Reshaping a minibinder against sarcosine oxidase subunit gamma

The starting design is a 69-residue minibinder that lays one of its beta strands alongside a strand of its target, sarcosine oxidase subunit gamma from Sphingomonadales. All structures and outcomes here are computed rather than measured, so real binding may differ.

Target: MIDAPVAFTMAPAGDVIALDLWDAAPPETASGMRMLQVEPRRWWLIGASAQGGALAALVGHTGALTPIGGGLTRSVLTGAGWRQLLTISGCFDVEDPRFGVGRIAATTLHHVPVWIAPTGDETCEVYLANSYAATLNDLWSRCVTGQGGPS

Starting design: MSKNVGKEFDTLEEALEYYDIDEEEIEPKSDNHYEYILEDLGTVFAYHLYKTIDGKWKASMLTYDKDDN

The binder's fourth strand makes the pairing, with backbone hydrogen bonds from Met61 to target Ala106 and from Thr63 to target Ile104. On the binder's third strand, Phe45 rests against target Gln37, Glu39 and Pro40, while His48 meets target Phe92. Each mutant is built on the best design so far, called the working design.

When you put Pro28Lys into the binder, predicted affinity for the target holds. This position on the first strand makes no lasting contact with the target as either proline or lysine, and the swap is left behind.

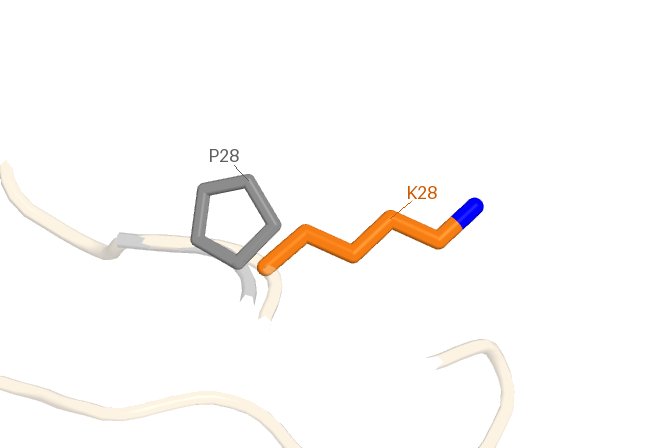
Pro28Lys, with the old side chain gray and the new one orange; target residues, blue in the close-ups, are too distant to appear here. These views use one predicted model apiece and draw its polar contacts as dashes; a bond that most other predictions lack is treated as absent in the text.

Once His48Leu is made, the binder is expected to grip the target more tightly than the working design does. Both side chains touch target Phe92, but nonpolar leucine is probably the better partner for that greasy ring. The surroundings shift too: binder Glu35 gains a salt bridge to target Arg98, binder Tyr50 reaches target Cys91, and binder Ser60 hydrogen-bonds to target Thr107, while binder Asp40, Leu41 and Thr43 give up contacts. Leu48 joins the working design.

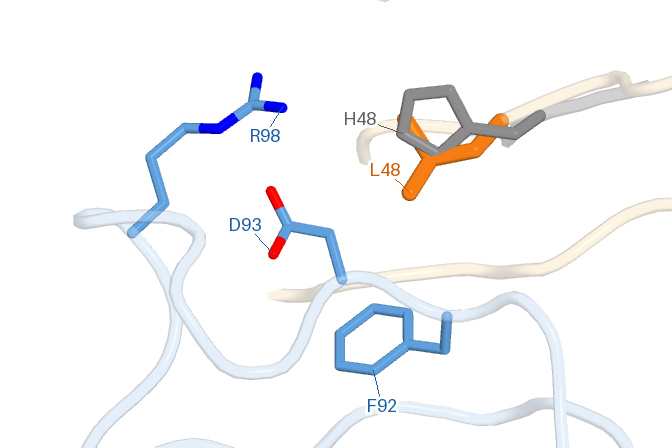
His48Leu beside target Phe92, Asp93 and Arg98.

Here is the call for Met61Pro: predicted binding is sharply down. Met61 pairs its backbone with target Ala106, whereas the mutant cannot be placed on the target with any certainty. Proline lacks an amide hydrogen and fits poorly within a beta strand, so it likely disrupts the pairing. The swap is dropped.

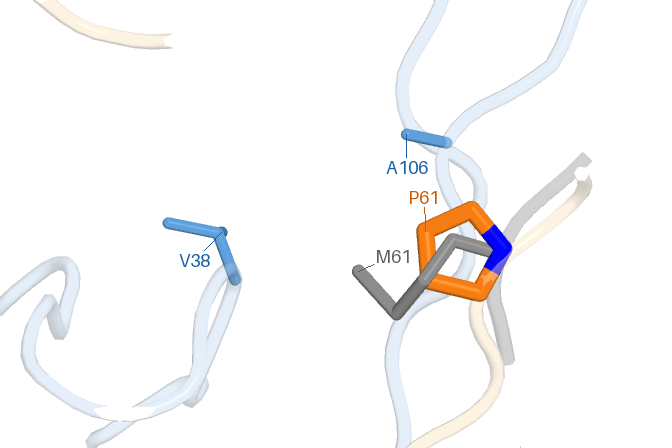
Met61Pro with target Val38 and Ala106.

With Ser2Ile in the binder, modelled affinity stays about level. The serine, in a loop at the start of the chain, hydrogen-bonds to target Glu39; isoleucine gives that up and leans on target Arg42. The trade may be even, or this end of the chain may matter little. Ser2 stays.

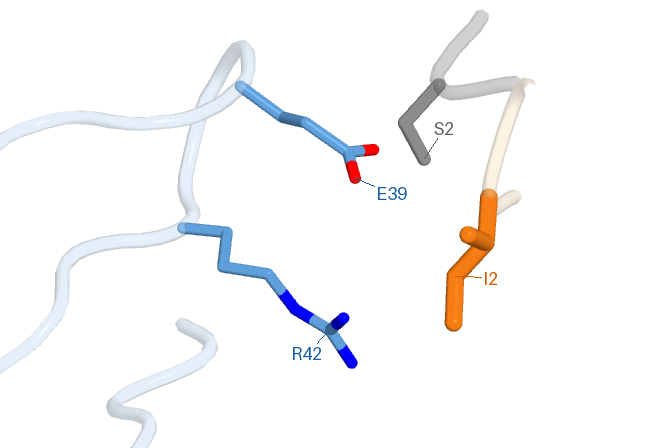
Ser2Ile near target Glu39 and Arg42.

Once Leu62Asn is made, the binder is predicted to hold on more loosely than the working design. Leu62, on the pairing strand, nestles among target Phe92, Arg98 and Phe99. Asparagine still touches both rings but misses Arg98, and its polar amide is probably a poor match for aromatic neighbors. Some contacts form elsewhere, but binder Glu35 loses its salt bridge and binder Thr63 its backbone pairing with target Ile104. Leucine is retained.

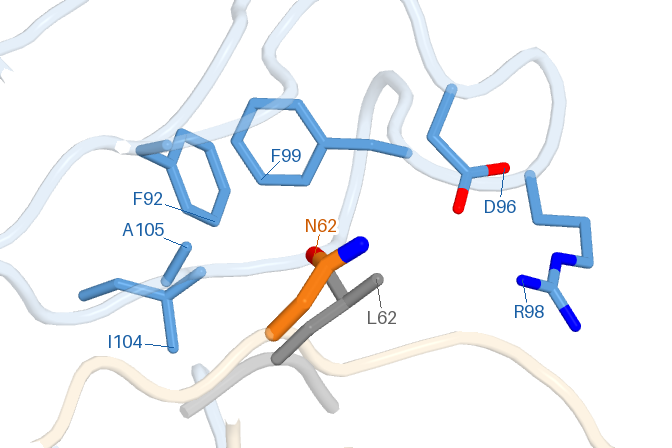
Leu62Asn among target Phe92, Asp96, Arg98 and Phe99.

For Phe45Tyr, the computed call is that binding is down. Tyrosine keeps the ring's contacts with target Glu39 and Pro40 but loses Gln37, and binder Asp40 comes away from target Pro40. The only addition is a hydroxyl, which may nudge the ring out of its preferred seat. The working design keeps Phe45.

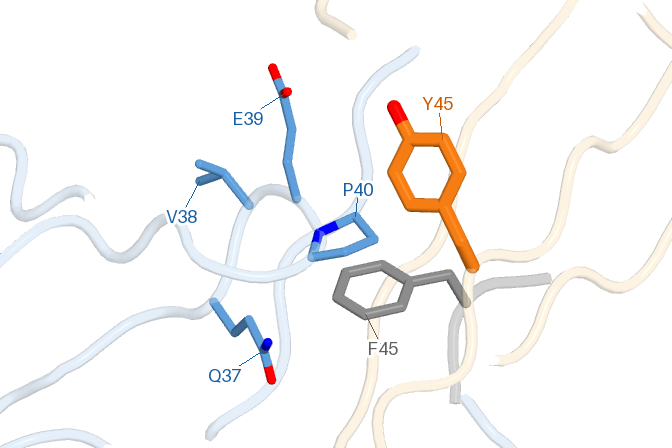
Phe45Tyr against target Gln37, Val38, Glu39 and Pro40.

When you put Met61Ile into the binder, predicted affinity rises. The backbone hydrogen bond to target Ala106 survives, although methionine's packing against that residue goes, as does a hydrogen bond from binder Thr63 to the backbone of target Ile104. The contacts don't explain the gain. One possibility is that isoleucine, which branches close to the backbone and favors beta strands, steadies the pairing strand. Ile61 is carried forward.

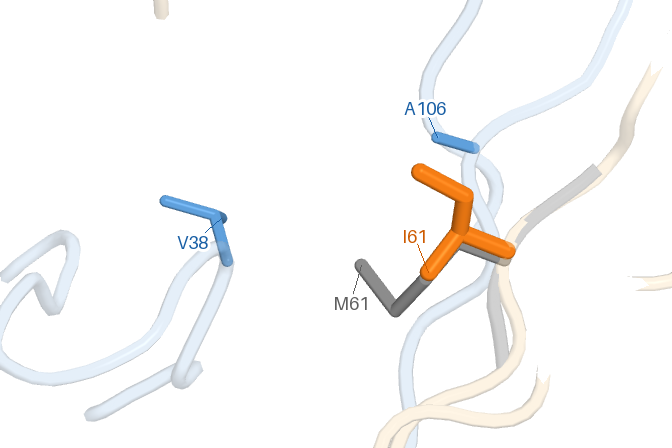
Met61Ile with target Val38 and Ala106.

Make Leu62Ile, and the expected grip is looser than the working design's. Isoleucine keeps target Phe99 and picks up Ala105, but lets go of Phe92 and Arg98. Since the two side chains are equal in size and similarly greasy, shape is the likely cause: leucine branches farther out, apparently where the target can use the bulk. The swap is not kept.

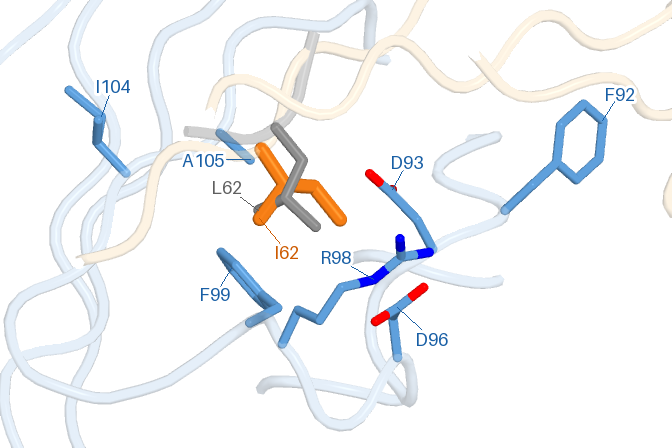
Leu62Ile among target Phe92, Arg98, Phe99 and Ala105.

The call for Leu62Phe is that modelled binding is flat. Phenylalanine preserves leucine's contacts with target Phe92, Arg98 and Phe99 and adds Asp96 and Ala105. Elsewhere, binder Asp65 gains a salt bridge to target Arg103 while binder Asp40 loses its own to target Arg41. The site seems to accept a larger nonpolar group without rewarding it, and Leu62 remains.

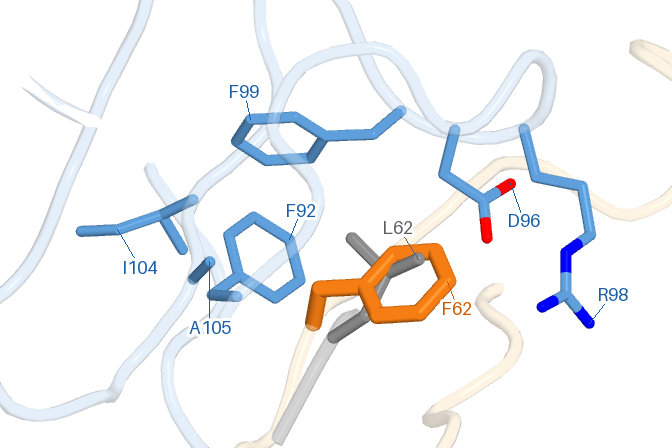
Leu62Phe among target Phe92, Asp96, Arg98, Phe99 and Ala105.

Put Lys58Tyr into the binder and computed affinity falls. Lys58, on the fourth strand, lies against target Thr108 and hydrogen-bonds to it. Tyrosine does neither and touches target Cys91 instead. A rigid ring probably cannot place a polar tip where the flexible lysine does, so the working design keeps Lys58.

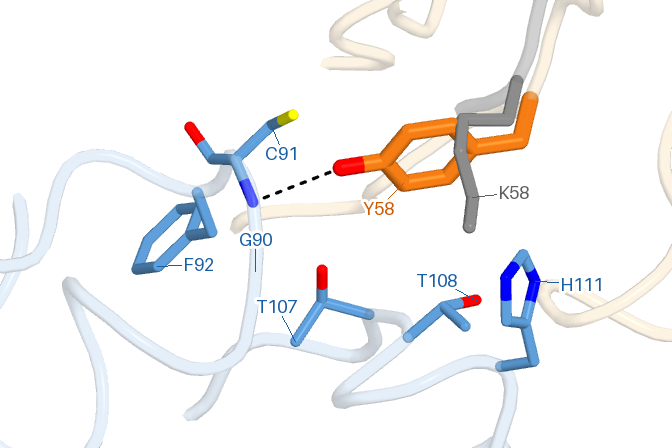
Lys58Tyr near target Cys91, Phe92, Thr107, Thr108 and His111.

Once Lys58Phe is made, the binder is predicted to grip more loosely than the working design. Like tyrosine, phenylalanine leaves target Thr108 for Cys91. Seeing this with and without a hydroxyl suggests that the cost lies in losing lysine's hold on Thr108. This swap is dropped too.

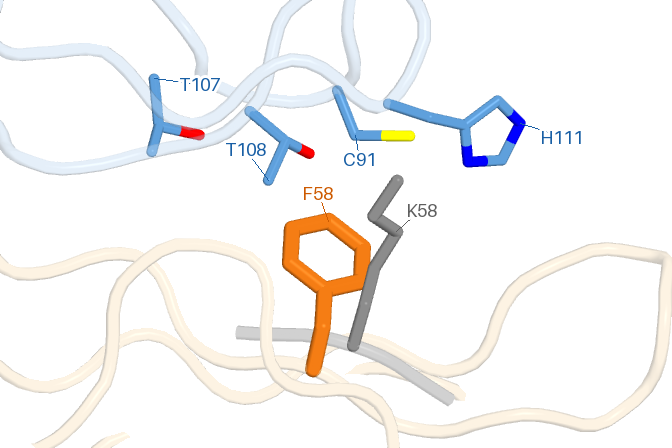
Lys58Phe near target Cys91, Thr107, Thr108 and His111.

Here is the call for Thr63Ile: predicted binding is up. Isoleucine preserves threonine's backbone pairing and side-chain contact with target Ile104, and extends to target Gln37 and Val38. Binder Ser60 also settles against target Phe92. Both threonine and isoleucine have the branched shape that suits a strand, but the larger, nonpolar one plausibly fills the space between these target strands better. Ile63 enters the working design.

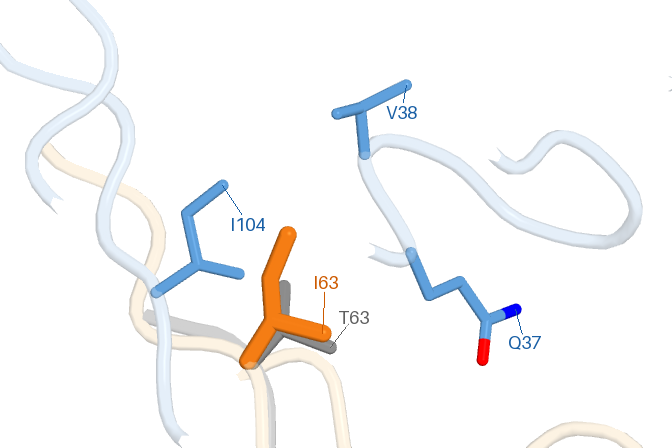
Thr63Ile with target Gln37, Val38 and Ile104.

When you put Lys58Phe into this updated binder, predicted affinity falls again. As before, the ring touches target Cys91, and the hydrogen bond and packing with target Thr108 disappear. Having Ile63 farther along the strand does not appear to change what this position needs, and lysine stays.

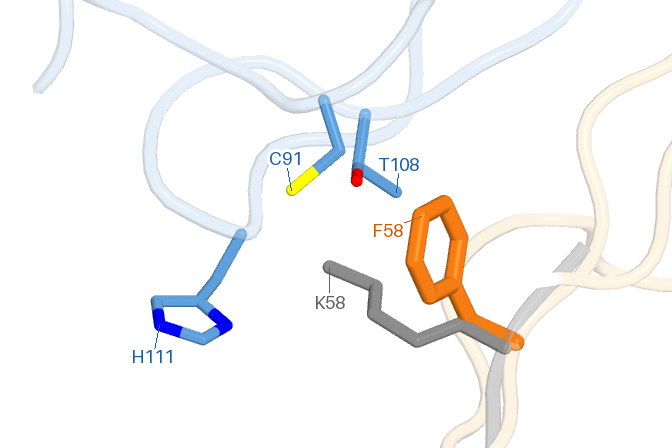
Lys58Phe with target Cys91, Thr108 and His111.

Once Val5Ile is made, the binder is expected to hold the target more tightly than the working design does. Val5 sits in the binder's opening loop against target Ala106 and Thr107. Isoleucine, a carbon longer, keeps both and also reaches target Pro113. That added nonpolar contact probably accounts for the gain, even though binder Asp40 slips off target Pro40. Ile5 is adopted.

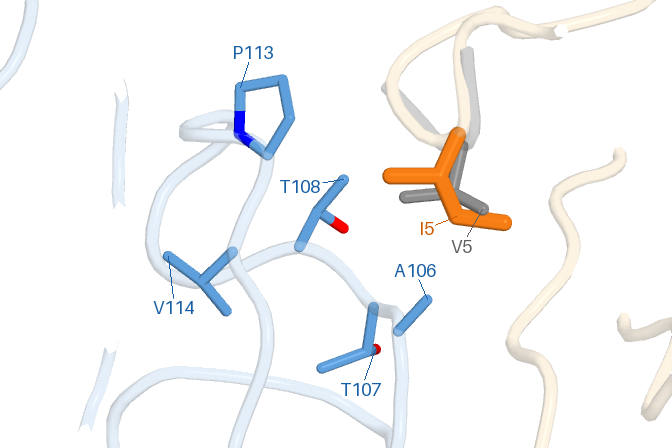
Val5Ile beside target Ala106, Thr107 and Pro113.

For Phe45Ile, the call is that computed binding is far down. Where phenylalanine spreads across target Gln37, Glu39 and Pro40, isoleucine only grazes Gln37. Nearby, binder Leu41 loses target Arg41, and binder Thr43 loses its hydrogen bond and packing with target Gln37. The broad ring seems to seat this whole part of the binder, and it stays.

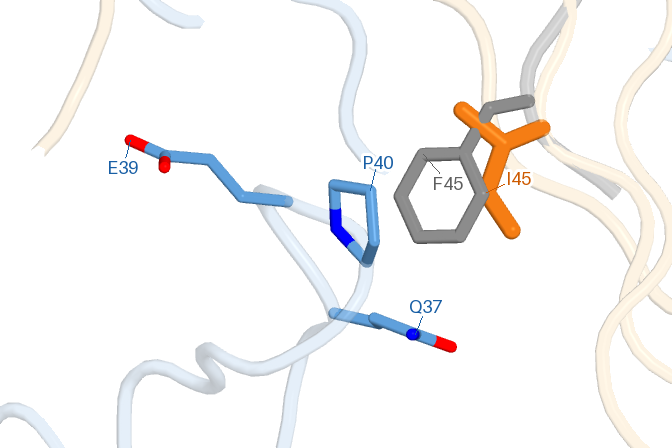
Phe45Ile with target Gln37, Glu39 and Pro40.

When you put Leu62Ala into the binder, modelled affinity falls steeply. Alanine touches target Phe92 and Ala105 but no longer reaches Arg98 or Phe99. Binder Tyr64 and Asp65 pick up contacts with target Phe99 and Arg98 respectively, while binder Lys58 and Ile63 lose some of their packing. A lone methyl group likely leaves a gap that this rearrangement cannot make up for. Leu62 is kept.

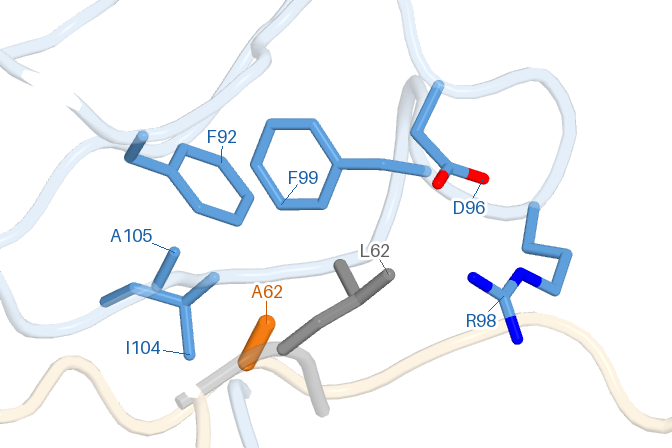
Leu62Ala among target Phe92, Arg98, Phe99 and Ala105.

The best design overall carries Val5Ile, His48Leu, Met61Ile and Thr63Ile. It is predicted to bind far better than the starting design, and its interface is modelled with confidence.

Final design: MSKNIGKEFDTLEEALEYYDIDEEEIEPKSDNHYEYILEDLGTVFAYLLYKTIDGKWKASILIYDKDDN

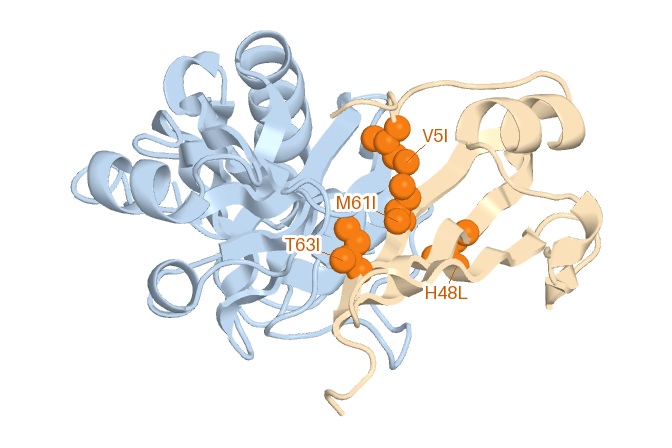
The final complex, with the target pale blue, the binder pale orange and the side chains that differ from the start as orange spheres.

For this target, the predictions favor a binder whose strand pairs with target Ile104 and Ala106, with well-fitted nonpolar side chains around it. Isoleucine suits binder positions 61 and 63, the latter also reaching target Gln37 and Val38. Between them, position 62 needs a hydrophobic side chain that spans target Phe92, Arg98 and Phe99, as leucine and phenylalanine do. Away from that strand, the preferred binder residues are leucine at 48 against target Phe92, isoleucine at 5 reaching target Pro113, and phenylalanine at 45 across target Gln37, Glu39 and Pro40. Position 58 does better with a flexible, polar lysine that hydrogen-bonds to target Thr108. The choices the predictions warn against in the binder are proline at 61, aromatic rings at 58, tyrosine or isoleucine at 45, and a small, polar or beta-branched side chain at 62.